# Mutating a nanobody against an archaeal Lrp/AsnC protein

The target is an archaeal Lrp/AsnC ligand binding domain-containing protein: MVLVYLLIRAEHGKIGIVRAQLDKLHEIIEVYEVFGRYDIIAKVETDSNKEFRRFIRNKIRVQEGIKSTEPIFVAEELDS

The starting nanobody is: QVQLQESGGGLVQAGGSLRLSCAASGNIASINIVGWYRQAPGKERELVASISRRGSTKYADSVKGRFTISRDNAKNTVYLQMNSLKPEDTAVYYCAALRISFGSDSSSRPEVDLYWGQGTQVTVSS

Predicted starting complex, target first:
Amino acid sequence: MVLVYLLIRAEHGKIGIVRAQLDKLHEIIEVYEVFGRYDIIAKVETDSNKEFRRFIRNKIRVQEGIKSTEPIFVAEELDS
Amino acid sequence: QVQLQESGGGLVQAGGSLRLSCAASGNIASINIVGWYRQAPGKERELVASISRRGSTKYADSVKGRFTISRDNAKNTVYLQMNSLKPEDTAVYYCAALRISFGSDSSSRPEVDLYWGQGTQVTVSS
Repeated sequence: MVLVYLLIRAEHGKIGIVRAQLDKLHEIIEVYEVFGRYDIIAKVETDSNKEFRRFIRNKIRVQEGIKSTEPIFVAEELDS
Repeated sequence: QVQLQESGGGLVQAGGSLRLSCAASGNIASINIVGWYRQAPGKERELVASISRRGSTKYADSVKGRFTISRDNAKNTVYLQMNSLKPEDTAVYYCAALRISFGSDSSSRPEVDLYWGQGTQVTVSS
């Protein structure tokens, strides 16, 4: 299992739309609009690195309104 | 604000060891995740090891049993001990820190900070 925090910058005026579209994807476990240098953070789980790259290519890169993504692969969930 | 500086890279023969250090200019104990990542020429950056604020660790399969991540909060530093090095471990190694801060008053919009170091070269010769 691969756990990734996907840090996303959205086009102006598109943050809400992008977040809503991402929320529909089963690979995305949690998604939040955020403050800081990024607009959205998405917690993504896939079965493998190969499936993560396929998810990015097929479901993320096709989204209108995304300016950039930065994936941060992590060992486990963050503590609360 | 956190700034990260990697050190400890260099040239080493296969079978050798190196210890990488990631020194932070800030309180690293408040960071949710610190991780080591590497990128070889022509390849994508990959996770090597991560350590959470509570000390939980994860390793890439390719380095399990050979590499150890650790944290020293008094020195504000995270280490990667690399043993039994192989030529395929040759890469630029980066440390990264991710902080996600949820508001205490039911805020649904966390603050996210991502910091990267500049990288340190590790070269393993046969």

The site combines hydrophobic strand residues (Y5, L7, I41, I72, F73), a loop from V34 to Y38, and an acidic tail containing E76 and D79. Numbering is sequential along each chain, not by an antibody scheme. All structures and binding effects here are computed, not measured.

Each mutant is built on and compared with the baseline, the best design so far.

## R53A and L114P

What happens with alanine in CDR2 and proline in CDR3?

Prediction: The mutant ranks far lower, with no reliable pose. Binder R53 only grazes target D79, whereas L114 rests against L7, Y38, E70 and I72 and hydrogen-bonds to R37 through its backbone. Proline could disrupt both roles, though neither mutation is tested alone.

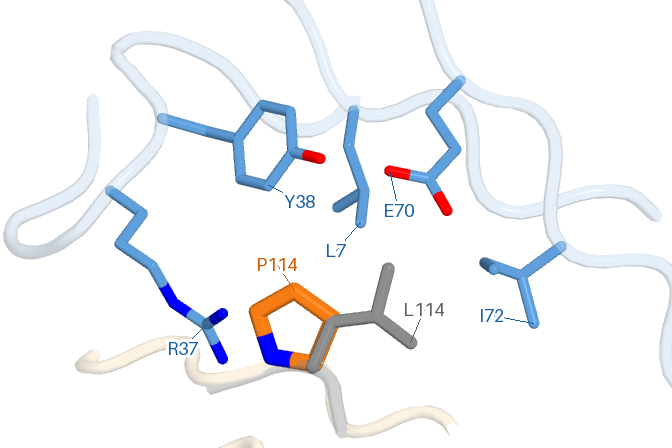
L114P, old side chain gray and new orange, with target L7, R37, Y38, E70 and I72 in blue. Throughout, dashed lines are the polar contacts of just the one model drawn; some don't hold up in repeat predictions, and the text doesn't count them.

## S108Y and V112Y

How do two tyrosines fare in CDR3?

Prediction: They are very harmful, leaving the binder's placement uncertain. Binder S108 merely brushes the target, but V112 meets target V34 and I41 and pairs backbones with F35. An aromatic ring may crowd that spot.

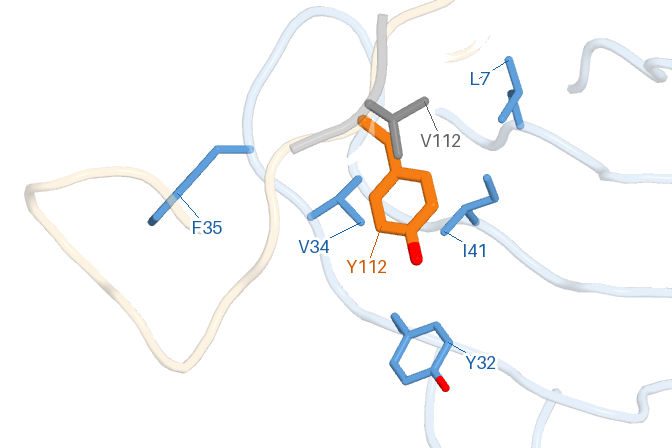
V112Y with target V34, F35 and I41.

## P110M

What if this CDR3 proline becomes methionine?

Prediction: The design ranks lower and lacks a trustworthy pose. Binder P110 touches target Y32 and V34 and shares a backbone hydrogen bond with F35. Its rigid ring probably holds a shape that flexible methionine cannot.

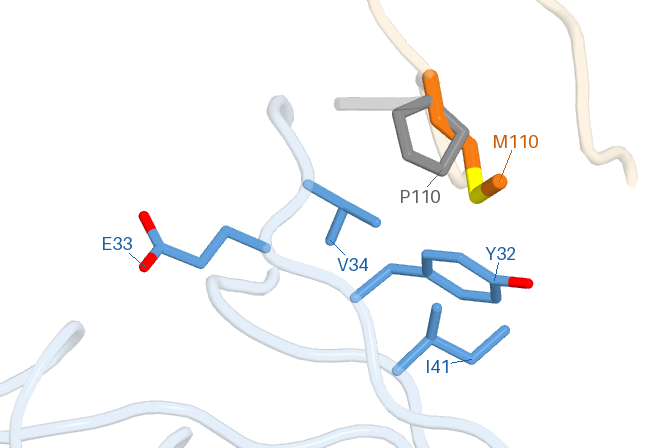
P110M with target Y32, E33 and V34.

## L98I

Does swapping a CDR3 leucine for its isomer matter?

Prediction: It is strongly harmful. Binder L98 lies against target Y5, and the mutant cannot be placed reliably. Hydrophobicity hardly changes, so branching nearer the backbone is the likely problem.

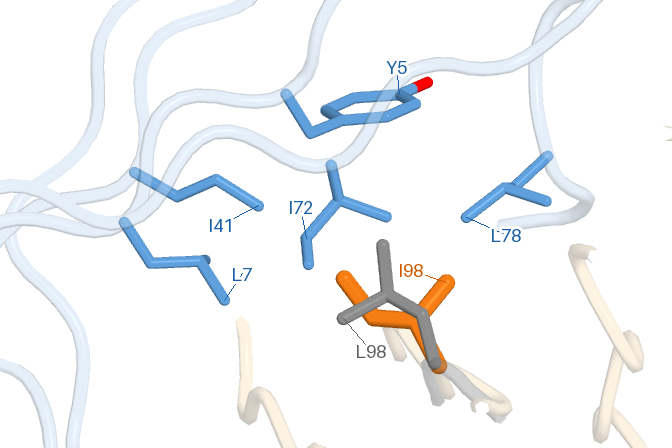
L98I with target Y5, L7 and I72.

## R109E

What does reversing a CDR3 charge do?

Prediction: This mutant ranks much lower, its pose unresolved. Binder R109 lies along target E33, V34 and F35 and forms a salt bridge with E33. Glutamate would presumably turn that attraction into repulsion.

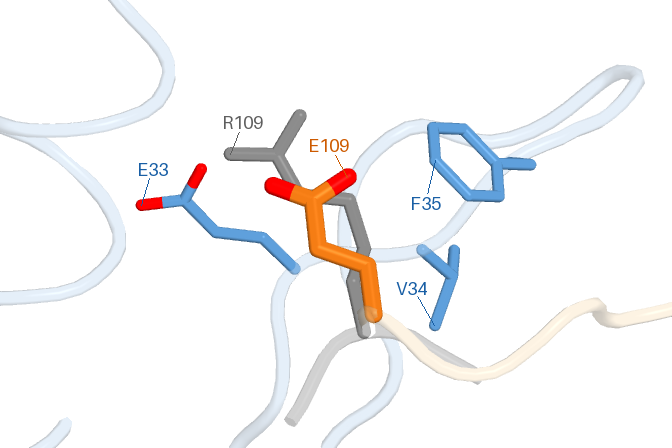
R109E with target E33, V34 and F35.

## I33V

What comes of trimming one carbon from CDR1?

Prediction: The mutation is very helpful and enters the baseline. Like isoleucine, binder V33 contacts target V74 and L78, but other contacts shift. Binder S50 moves its hydrogen bond from the backbone of target A75 to that of F73, K58 gains F73, L98 trades Y5 for L7, and L114 loses its bond to R37. The smaller side chain may let the nanobody settle differently.

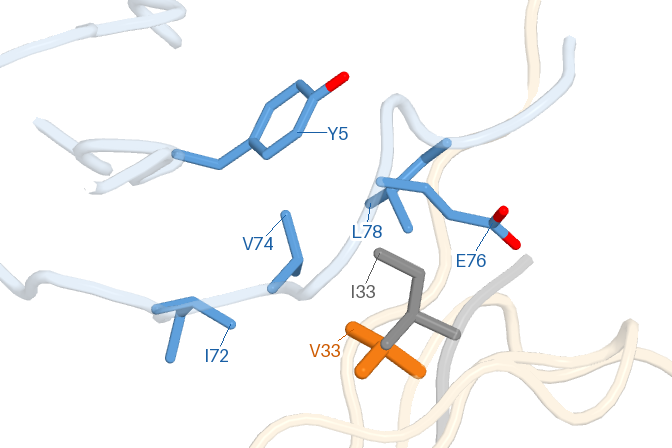
I33V with target V74 and L78.

## S52T and R54W

How does CDR2 take threonine and tryptophan together?

Prediction: The pair ranks far lower, and no dependable pose emerges. In the baseline, binder S52 hydrogen-bonds to target E76 and R54 forms a salt bridge with D79. Losing positive charge beside the acidic tail is a plausible cause.

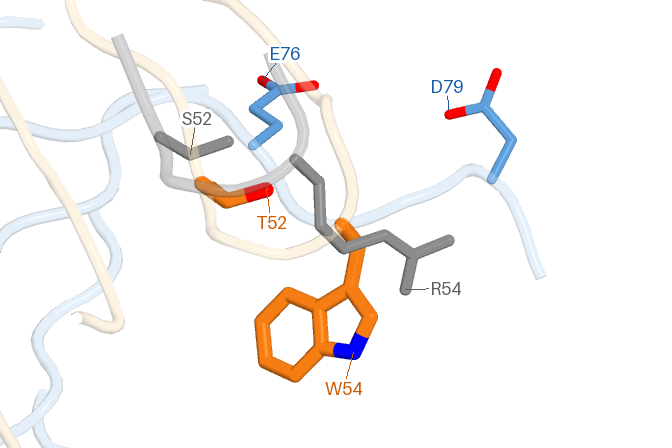
R54W and S52T with target E76 and D79.

## K58D

What if a CDR2 lysine becomes aspartate?

Prediction: The swap is very harmful. Binder K58 stretches across target F73, V74 and A75, while aspartate reaches only A75. Binder S52 gains packing against target E76, but F102 loses D79 and L114 loses E70. Lysine's length seems useful.

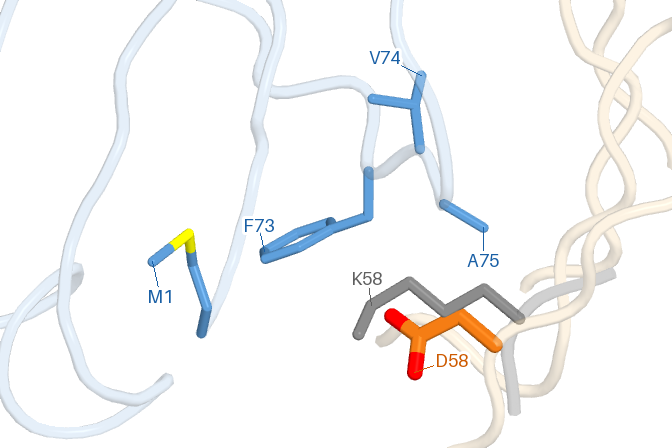
K58D with target F73, V74 and A75.

## S107G and E111V

What do glycine and valine bring to CDR3?

Prediction: The mutant ranks higher, and both mutations carry forward. Binder position 107 has no lasting target contact either way, and 111 touches target F35 before and after. Elsewhere, binder R53 gains a salt bridge to target D79. Valine may suit an aromatic neighbor on an acidic target better than glutamate, but the mutations' effects cannot be separated.

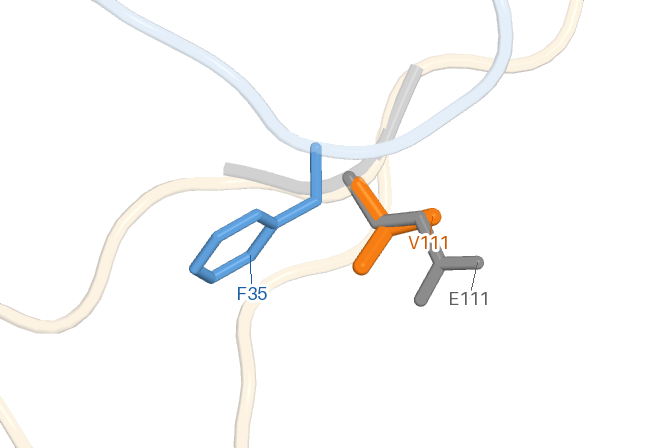
E111V with target F35.

## I31F and S52T

What if the CDR2 threonine comes with a CDR1 phenylalanine?

Prediction: The combination is helpful and becomes the baseline. Binder T52 keeps the hydrogen bond to target E76 and adds packing against it. Position 31 makes no consistent contact with either side chain, and binder W116 loses contact with target E70. Neither mutation earns sole credit, but the result points to R54W as the earlier problem.

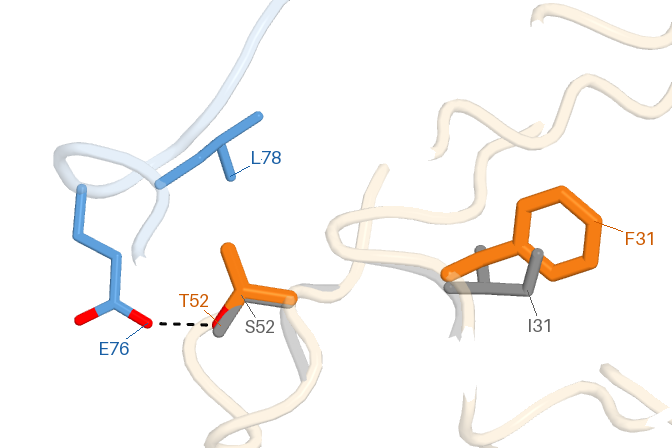
S52T and I31F with target E76 and L78.

## S50T and F102L

How do conservative swaps in CDR2 and CDR3 compare?

Prediction: Together they rank far lower. Binder T50 retains the hydrogen bond to the target F73 backbone. Binder F102 touches target D79 and S80, whereas leucine keeps only S80. These small differences do not readily explain the drop.

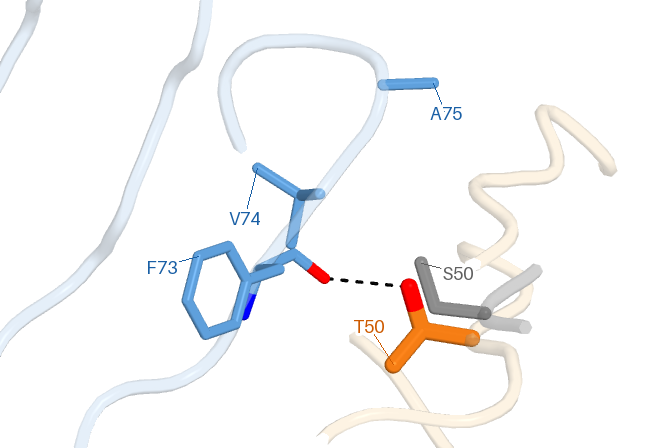
S50T with target F73, V74 and A75.

## L114E

What does a charge do at this CDR3 position?

Prediction: It is very harmful, and the complex has no convincing arrangement. Binder L114 nestles among target L7, Y38, E70 and I72. Glutamate would probably be both poorly solvated there and repelled by E70.

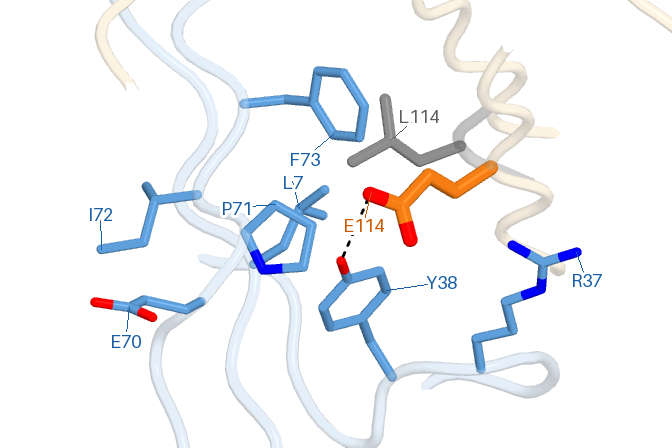
L114E with target L7, Y38, E70 and I72.

## K58A

What about a small, neutral replacement for the CDR2 lysine?

Prediction: Alanine ranks far lower. It keeps target A75 but loses F73 and V74. Salt bridges from binder E44 and R45 to target R61 and E70 also vanish, as does binder N32's hydrogen bond to D79. Aspartate's negative charge thus seems unnecessary for a penalty here.

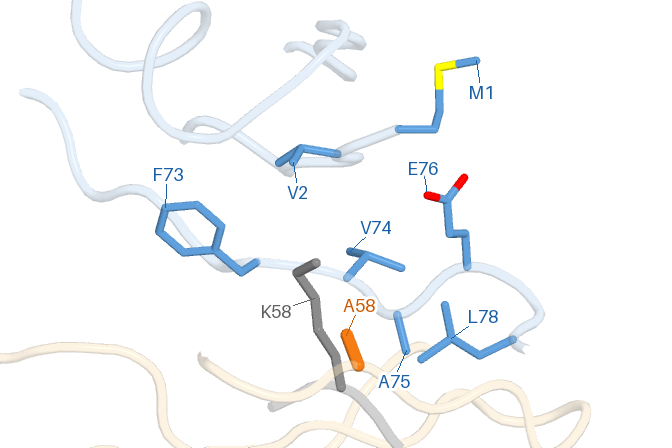
K58A with target F73, V74 and A75.

## S56F and V112T

What if CDR2 gains a ring and CDR3 a hydroxyl?

Prediction: The result ranks lower. Binder F56 still touches target E76 but lacks serine's hydrogen bond. Binder T112 keeps V34 and adds a bond to the F35 backbone, yet loses L7 and I41. The extra bond apparently cannot offset these losses.

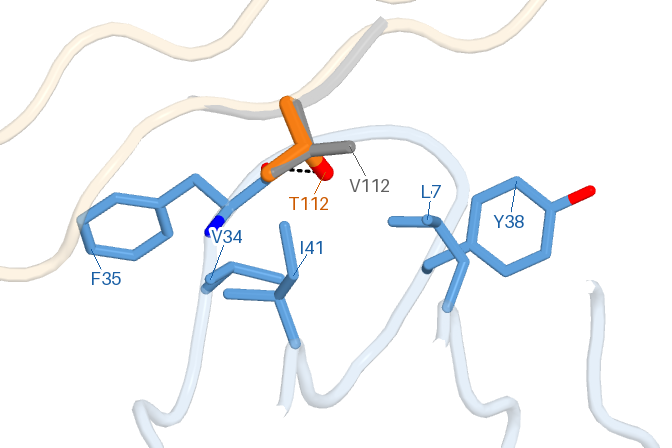
V112T with target L7, V34, F35 and I41.

## S56G and K58F

How do glycine and phenylalanine sit in CDR2?

Prediction: They are strongly harmful. Binder G56 gives up target E76 and only skims A75, while F58 retains F73 and A75 but misses V74. Binder F102 gains target Y32, but N32, V33 and E44 each lose an interaction. Bulk alone may not replace lysine, although S56G clouds the comparison.

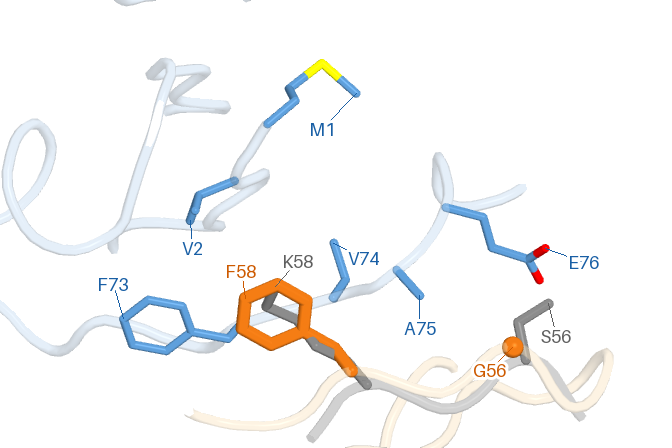
K58F and S56G with target F73, V74, A75 and E76.

## L98V and P110F

What if one CDR3 residue shrinks while another grows?

Prediction: The mutant ranks much lower, with its docking uncertain. In the baseline, binder L98 meets target L7 and I72, and P110 meets Y32 and V34. Valine may fit poorly, and phenylalanine lacks proline's backbone constraint.

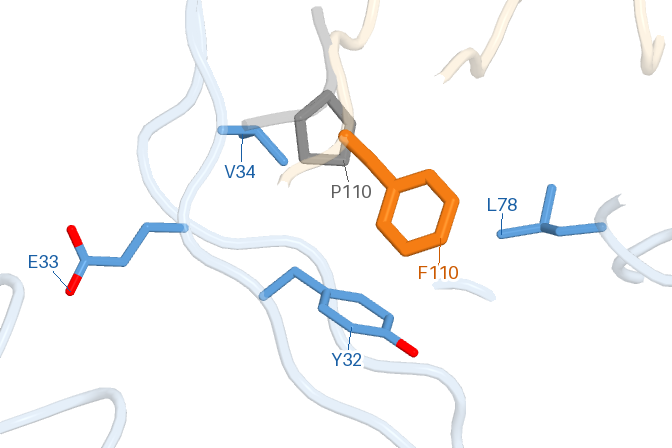
P110F with target Y32, E33 and V34.

## R109N

Can neutral asparagine stand in for the CDR3 arginine?

Prediction: No, it is very harmful. Binder N109 still touches target E33 and F35, but the salt bridge is gone. Together with R109E, this suggests that positive charge matters here.

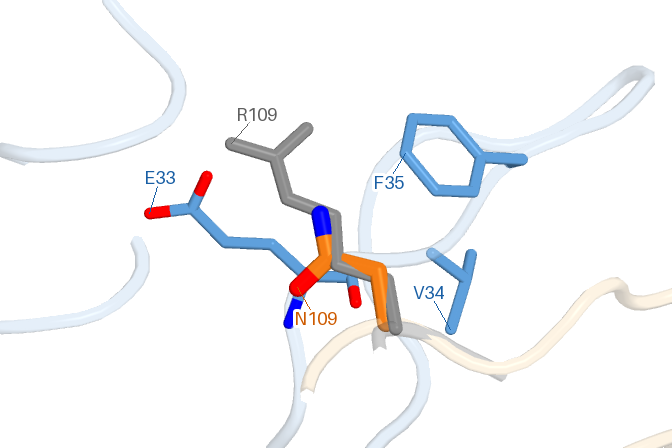
R109N with target E33, V34 and F35.

## L98I and P110A

How does CDR3 respond to isoleucine plus alanine?

Prediction: The pair ranks far lower and yields no credible pose. Isoleucine may disturb the fit against target L7 and I72, while alanine may loosen the backbone that pairs with target F35. L98I was harmful alone on an earlier baseline, so alanine's share is unclear.

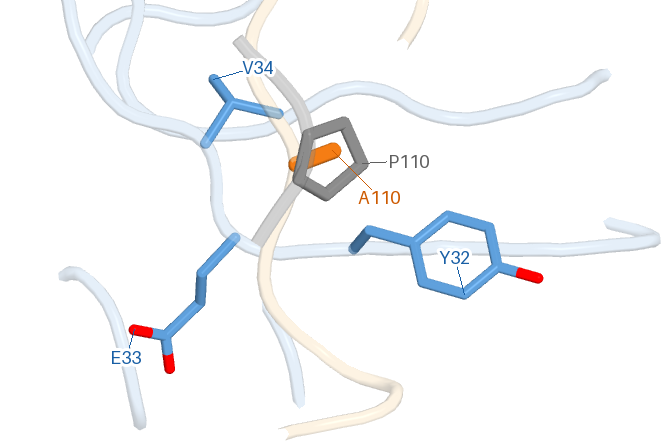
P110A with target Y32, E33 and V34.

## The resulting design

The best design carries I31F, I33V, S52T, S107G and E111V. It ranks far higher than the start, and its interface is predicted with confidence.

Its sequence is: QVQLQESGGGLVQAGGSLRLSCAASGNIASFNVVGWYRQAPGKERELVASITRRGSTKYADSVKGRFTISRDNAKNTVYLQMNSLKPEDTAVYYCAALRISFGSDSGSRPVVDLYWGQGTQVTVSS

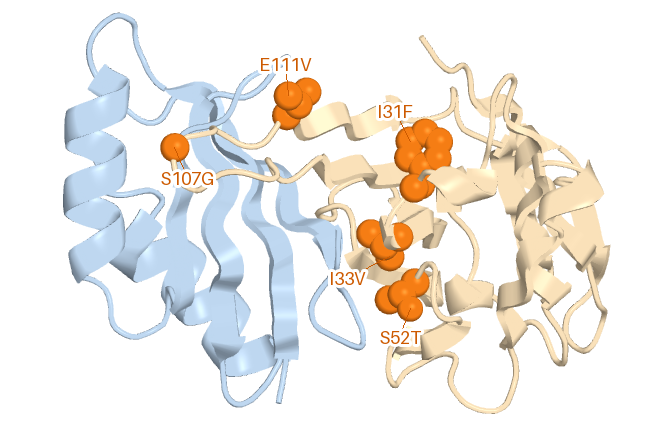
The final complex, target pale blue and binder pale orange, with mutated side chains as orange spheres.

## What this target wants

The predictions favor closely fitting hydrophobic residues in CDR3: L98, V112 and L114 around target L7, and P110 beside Y32 and V34. Binder P110 and V112 also pair backbones with target F35. In CDR1, valine is preferred to isoleucine at 33, the only gain traced to a single mutation.

Around that core, they favor complementary charges and hydroxyls: binder R109 for target E33, R53 and R54 for D79, and T52 and S56 for E76. Binder K58 supplies reach along target F73 to A75, while framework E44 and R45 pair with target R61 and E70.

The predictions argue against replacing K58, R109 or P110, adding beta branching at 98, or putting an acid at 114. Paired mutations also cast doubt on bulky or polar residues at 112 and tryptophan at 54.